# Fitting a nanobody to ribosomal RNA small subunit methyltransferase G

Our target is ribosomal RNA small subunit methyltransferase G from Cyanophyceae, an enzyme that methylates 16S ribosomal RNA. The site combines a largely hydrophobic patch of loops and strands, several charged side chains, and a helix near the N-terminus.

Here is the target: MPFSDLPNAAEIWQNTLAWQPNEQQQQKFAAFYQAMLTANSQFNLTRITDAKDFWEKHLWDALSGIQPWLTDLTLNPGALVVDIGSGAGVPGIPVALARPDWQVTLLEARRKKVSFLESLPQLLGLTNVNAVWSRAEDYHPQASFDLALVRAVGNIQQCLHFALPLVKPGGLVILYRGQFQASDNHDLEKELSHWQATLEQVLSWQTPLTGGTRHCLLIRRPGHAPRPH

And here is the starting nanobody: EVQLVESGGGVVQPGGSLRLSCAASGFTFSTSAMYWYRQAAGIERELIARISRDGGTAYVDSVKGRFTISRDNSENTMYLQMNSLRAEDTGLYYCAALDFLSGAFSFKRYWGQGTLVTVSS

Co-folded model of the target and the binder:
Amino acid sequence: MPFSDLPNAAEIWQNTLAWQPNEQQQQKFAAFYQAMLTANSQFNLTRITDAKDFWEKHLWDALSGIQPWLTDLTLNPGALVVDIGSGAGVPGIPVALARPDWQVTLLEARRKKVSFLESLPQLLGLTNVNAVWSRAEDYHPQASFDLALVRAVGNIQQCLHFALPLVKPGGLVILYRGQFQASDNHDLEKELSHWQATLEQVLSWQTPLTGGTRHCLLIRRPGHAPRPH
Amino acid sequence: EVQLVESGGGVVQPGGSLRLSCAASGFTFSTSAMYWYRQAAGIERELIARISRDGGTAYVDSVKGRFTISRDNSENTMYLQMNSLRAEDTGLYYCAALDFLSGAFSFKRYWGQGTLVTVSS
């Protein structure tokens, strides 16, 4: 009795992200949802089990952060991407599904979550995903990724502490945030100065089903690392 | 200096047509994705149409079949042909660009100042 409960949301995808999944991607999104439900019945993987919440908070939210690169697959071909604190595979798995030419590393410190993440490539027919059981600060080699994705990992200071060392000089970090206000700007400015990094863009969204506020902060690591003596 | 200059807005009756233009300078137009946004009074700016650097187009459902986005790379100009206009199409229409730079994940976003379209009887 397999049946996907995910919304058929092609109009919402187009209206918000100027993109929509093809038939195969939609089937893999549904398979990802079912895989998450099955794992969640065995241990506490995520609080989100409703199909509409999963669609918005996991699929749509994940892809909103890469919206500039969703519709032209010639942009950033073969990019090396890390999802830090991937949890249930978000944002990493939706990103890997939307950009099958990117190589996505799912970095997760919790062993039970890593076991779930390791099951996903076979279940979803993905060849561009690798799960790694490691804390971000312990991952080697550093400075290896073109793009780092961070969602639901502490405050902005912690997110940048984990992500900036992992991207190449000139690499990009995307922080997925709910509220982003002027008070957060002051703390962010201190961290950017410390890392000599730049906030290049803020993508701002209203969530299409719940009307909430979401932001993606696009932060550039400087293109020149200081030389050692 | 980057400039996006919209023109072609005006007052039109329901069922009428307008053609908006967006003249671009100061960046590489031919390798940029181009967008039309619309902002009605009291609401957030909404995406209505996109044309990618390879010419692929997408539209929101409310304008499909009525609006046509196009680009002329030799004139660095994007267009929006708006037919069968309705009162709900009233708003400030903005041109926007994503200029994809040569670096990894490198882009800049630019906005025009907008052109007003008023559809009223």

At the outset, the binder's CDR3 lies against target P68, W69 and their neighbors, CDR2 meets the target loop from T71 to L75, and the framework touches target N15 and A18. None of these nanobodies has been made or assayed, so every structure and binding effect is a prediction. We build each variant on the best sequence so far, the working design, and compare the two.

## R50G + F105S

We begin with binder R50, in CDR2, which rests on target T71, and binder F105, in CDR3, which nestles among target W69, N76, A79, W102, D146, L147 and L172. With glycine and serine in their places, predicted binding is far weaker.

No reliable complex emerges. Losing the well-surrounded phenyl ring is a plausible cause, though we cannot separate it from losing the arginine.

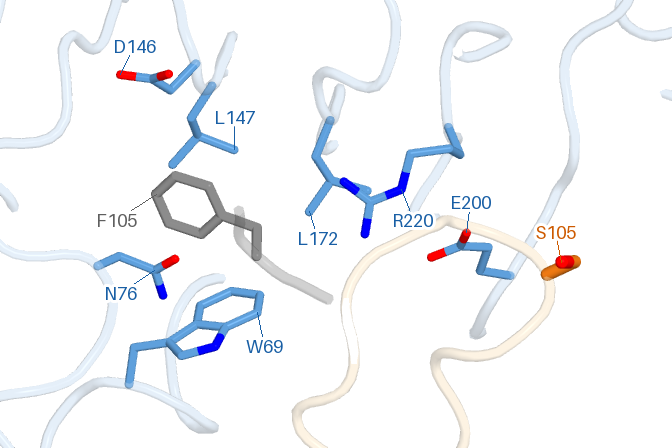
F105S overlaid on the earlier design's pose near target W69, L147 and L172, with the old side chain gray, the new one orange and target residues blue. Throughout, dashed lines are the polar contacts of just the one model drawn; the description keeps to bonds found in a majority of the models.

## D54V + G103R

Binder D54, in CDR2, sits near another negative charge, target D72, while G103 in CDR3 has no lasting contact. This variant ranks higher and becomes the working design.

V54 makes no steady contact, and R103 lies against target R220 despite their shared positive charge. The gain may come from relieving repulsion between the acids, from the new packing, or from both.

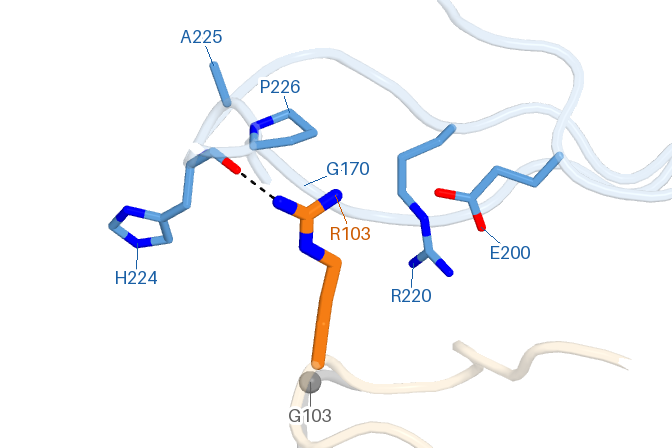
G103R with target G170, E200 and R220.

## F105Y + S106W

Now we add a hydroxyl to binder F105, in its hydrophobic pocket, and enlarge the adjacent S106, which grazes target E200 and R220. The pair is computed to be highly unfavorable.

The nanobody can no longer be placed with confidence. Both replacements add bulk, so crowding is a reasonable guess.

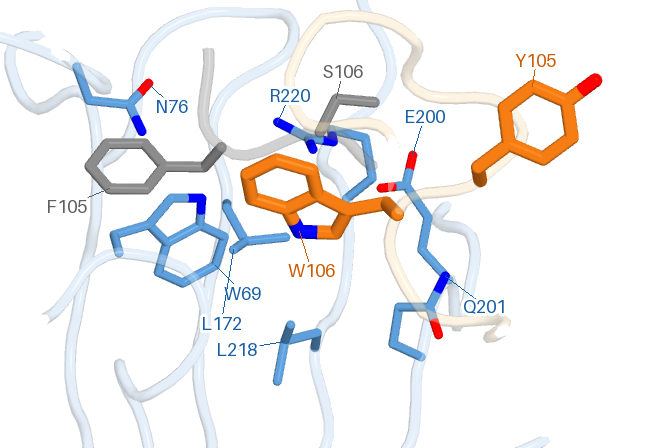
F105Y + S106W superimposed on the earlier design's pose, beside target W69, L172, E200 and R220.

## Y59R + F107L

Binder Y59, in CDR2, only brushes target Q14. Binder F107, in CDR3, presses against target P68, W69, Q201 and L218, with a backbone hydrogen bond to Q201. The variant ranks far lower.

Its binding geometry is uncertain. Leucine may fit poorly where a flat ring lies, although the new arginine could also contribute.

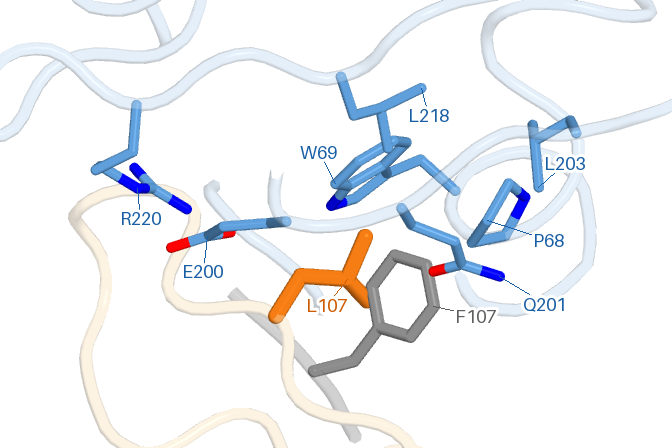
F107L among target P68, W69, Q201 and L218.

## S52N + R109Q

Binder S52, in CDR2, has no steady partner, and R109, toward the end of CDR3, just reaches target L203. Predicted binding is stronger, and we carry both replacements forward.

N52 forms a hydrogen bond to the backbone of target T71, while Q109 has no stable contact. The longer amide probably spans a gap that serine cannot, but removing the charge at 109 may matter too.

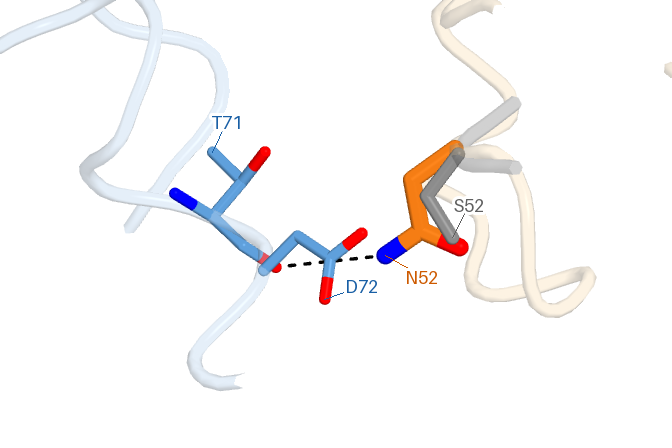
S52N beside target T71 and D72.

## A104Q + F107L

Binder A104, in CDR3, makes a backbone hydrogen bond to target R220. We change it to glutamine and again put leucine in place of F107, the ring against target P68 and W69. This combination ranks far below the working design.

There is no dependable pose to inspect. Both variants containing F107L behave alike, which casts suspicion on the leucine without isolating it.

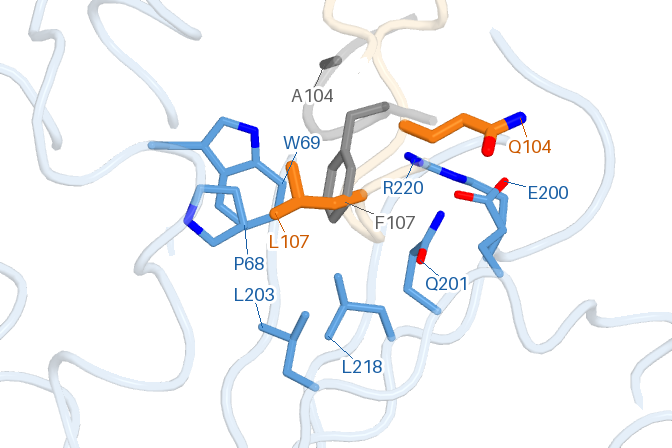
A104Q + F107L laid over the earlier design's pose, with target P68, W69, Q201 and R220.

## Y35F + R103Y

Binder Y35, in CDR1, lightly touches target Q67. In the current working design, binder R103 both leans on target R220 and forms a salt bridge with target E200. After these replacements, predicted binding is much weaker.

Y103 still meets R220, but the salt bridge is gone, and F35 has no steady contact. Binder D61 also loses its backbone hydrogen bond to target N15. The missing charge pair is a likely contributor, though the hydroxyl at 35 may count as well.

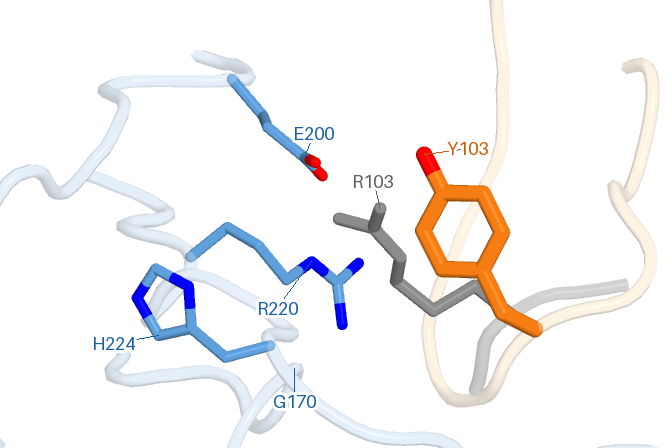
R103Y near target E200, R220 and H224.

## L98K

Here a single replacement puts lysine at binder L98, a CDR3 residue resting on target P68. It is computed to be strongly unfavorable.

No convincing arrangement of the two proteins appears. We can infer that a charged group is costly here, perhaps because it must shed water without gaining a partner.

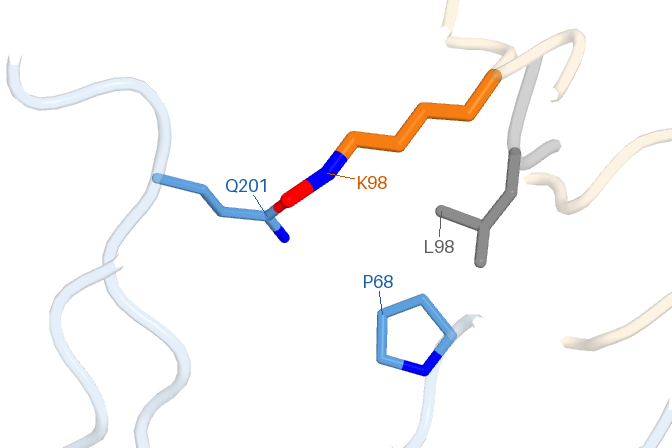
L98K with target P68 and Q201.

## F105Y

This time tyrosine alone replaces binder F105, the ring surrounded by target W69, W102, L147 and L172. The variant ranks much lower.

Again the pose is unreliable, and now one added hydroxyl is enough to cause that. The pocket probably lacks either the room or a hydrogen-bond partner for it.

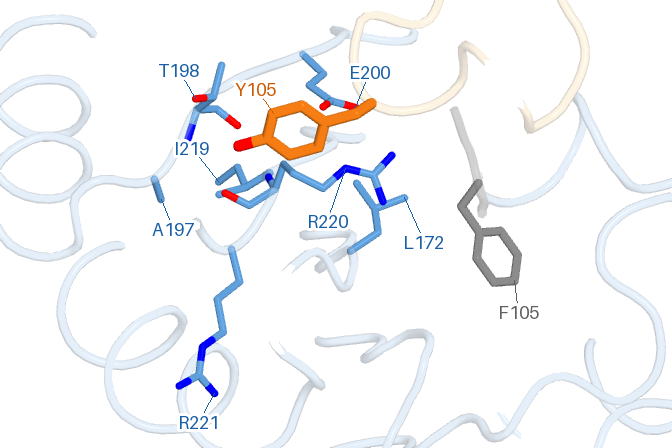
F105Y mapped onto the earlier design's pose, with target L172, E200 and R220.

## A58L

Back in CDR2, binder A58 touches target A18 with its small side chain. Leucine here is computed to be favorable, and it joins the working design.

L58 keeps that contact and extends to target Q14 and W19. In the binder's framework, V60 now meets Q14, and D61 trades its contacts with target E11 and N15 for hydrogen bonding to Q14. The larger hydrophobic group seems to fill spare space and settle the framework against the helix.

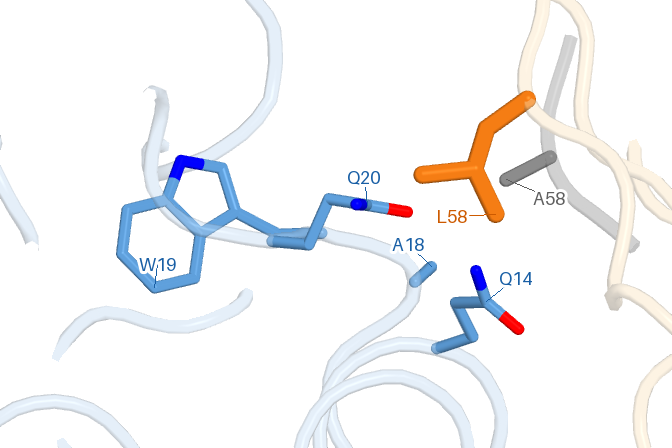
A58L alongside target Q14, A18, W19 and Q20.

## V54Y + F105V

Binder V54 skims target D72 and T74, while F105 occupies the pocket by target W69 and L172. We enlarge the first and shrink the second, and predicted binding becomes far weaker.

The complex is too uncertain to read. Valine probably leaves much of the pocket empty, in keeping with the sensitivity of position 105, but the tyrosine's share is unknown.

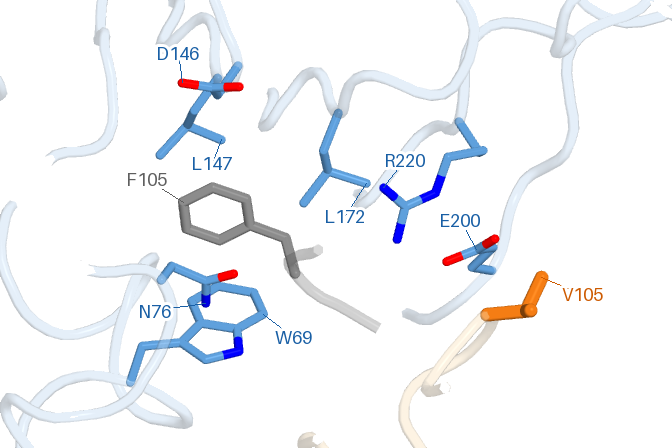
F105V overlaid on the earlier design's pose, amid target W69, N76, L147 and L172.

## F100S

Another CDR3 ring, binder F100, covers target P68, W69 and L75. With serine there, the design ranks lower.

The nanobody stays in place, but S100 only grazes L75, and binder V60 loses contact with target Q14. A small polar group presumably cannot cover this nonpolar surface as the ring does.

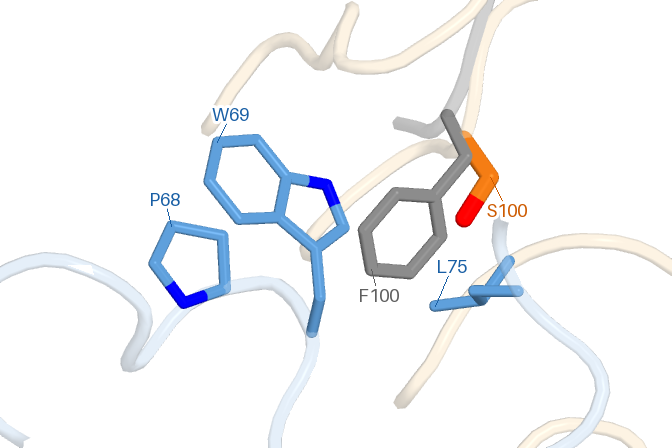
F100S facing target P68, W69 and L75.

## A104W

We return to binder A104, whose contact is a backbone hydrogen bond to target R220, and try tryptophan. Predicted binding is essentially unchanged, so alanine stays.

W104 preserves the bond and reaches target N76, P77, A79, D146 and P228. Binder S106 gains a hydrogen bond to R220, while binder V60 loses target Q14. The added contacts do not explain the flat result.

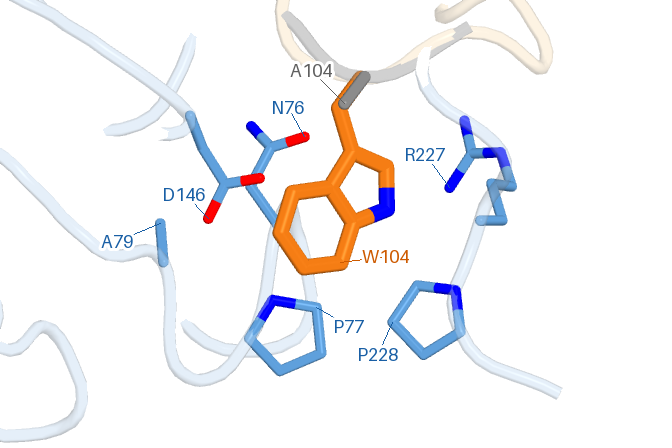
A104W with target N76, P77, A79, D146 and P228.

## L98V

Next, valine shortens binder L98, which lies against target P68. The variant ranks about level with the working design, and we keep leucine.

V98 has no steady contact, and binder V60 again leaves target Q14. Touching P68 from this position therefore looks dispensable, suggesting that lysine's penalty comes from its charge or length.

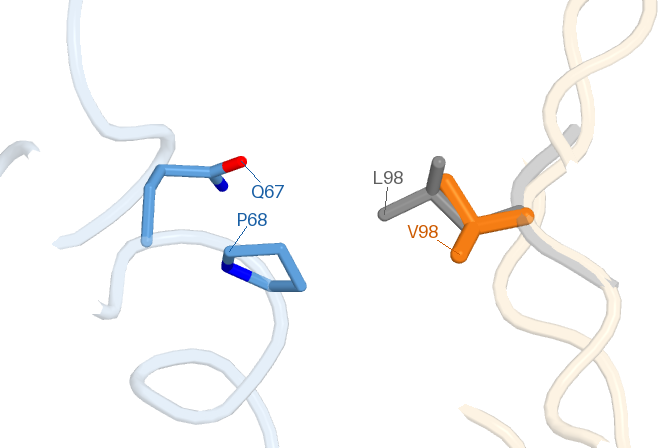
L98V next to target Q67 and P68.

## A104Q + F107V

Glutamine again replaces binder A104, beside target R220, while valine replaces F107, which spans target P68, W69, Q201 and L218. The pair is computed to be unfavorable.

Q104 retains the backbone bond and adds contact with target D146. V107 keeps P68 and W69 but loses Q201 and L218. Since position 104 accepts even tryptophan, the lost ring is the likelier cause. The drop is milder than with leucine, so size alone cannot explain it; the working design has also gained A58L since then.

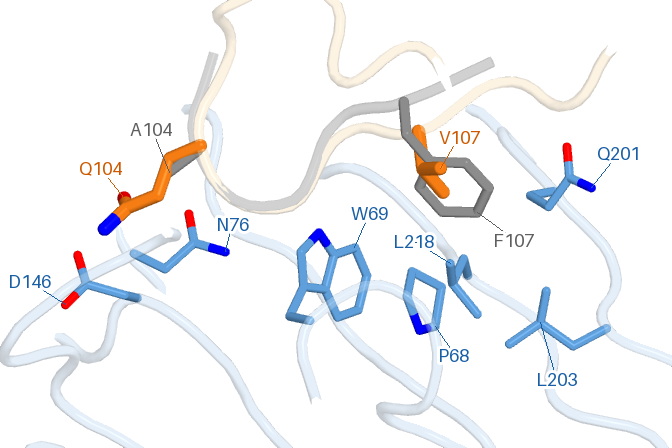
A104Q + F107V with target P68, W69, D146, Q201 and L218.

## R53S

Binder R53, in CDR2, forms a salt bridge with target D72, hydrogen bonds to the side chain and backbone of target T74, and lies along target L75. Serine makes predicted binding far weaker.

No trustworthy pose remains. Being short and neutral, serine most likely cannot reproduce arginine's hold on this loop.

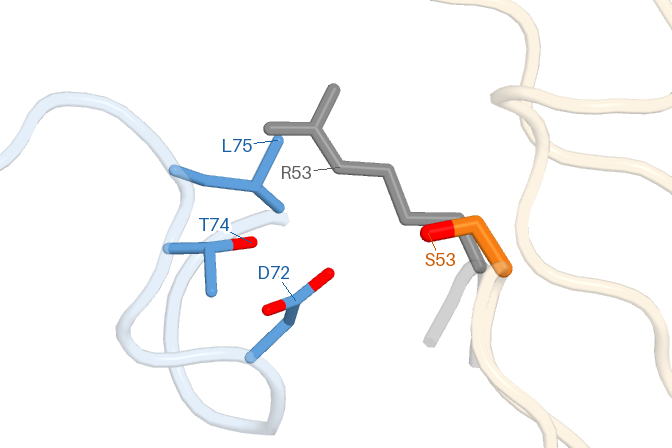
R53S superimposed on the earlier design's pose, by target D72, T74 and L75.

## Y59L + S106Y

Binder Y59 has a glancing contact with target Q14, as S106 does with target W69, E200 and R220. Together the replacements are computed to be roughly neutral, and neither is kept.

L59 still brushes Q14, and Y106 settles against E200. Meanwhile binder R103 loses its salt bridge to E200, and binder F100 and V60 lose target P68 and Q14, respectively. Gains and losses may simply cancel.

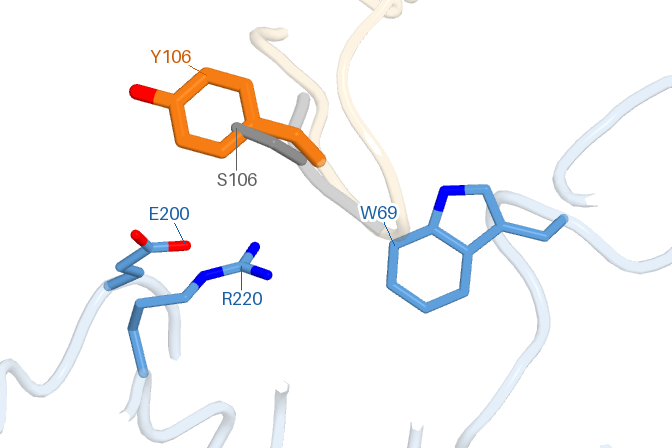
S106Y near target W69, E200 and R220.

## S52N + D54V + A58L + G103R + R109Q

These replacements make up the best design overall, which ranks far higher than the start and has a confidently predicted interface.

Its sequence is: EVQLVESGGGVVQPGGSLRLSCAASGFTFSTSAMYWYRQAAGIERELIARINRVGGTLYVDSVKGRFTISRDNSENTMYLQMNSLRAEDTGLYYCAALDFLSRAFSFKQYWGQGTLVTVSS

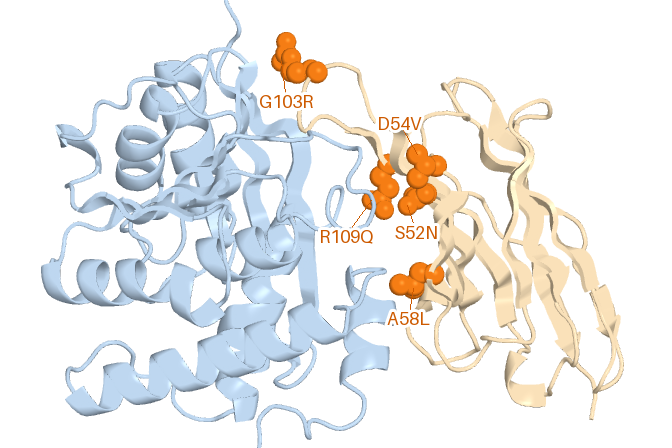
The whole final complex, with the target pale blue, the binder pale orange and side chains that differ from the start as orange spheres.

So what does this target want? In the binder's CDR3, the predictions favor phenylalanine at 100, 105 and 107, around target W69. Position 105 rejects even tyrosine, whereas the evidence for 107 comes only from paired replacements. Arginine at 103, within reach of target E200, also appears useful, though it is never changed alone.

In CDR2, the predictions favor arginine at 53 against target D72 and T74, and leucine at 58 against target Q14, A18 and W19. Asparagine at 52, valine at 54 and, in CDR3, glutamine at 109 belong to favorable pairs, with their separate contributions unresolved.

Extra bulk at binder position 104 brings no predicted gain, and position 98 accepts valine but not lysine. For stronger predicted binding, avoid shrinking the CDR3 rings, putting polar or charged groups into their hydrophobic patch, or giving up the arginine that holds the target's D72 loop.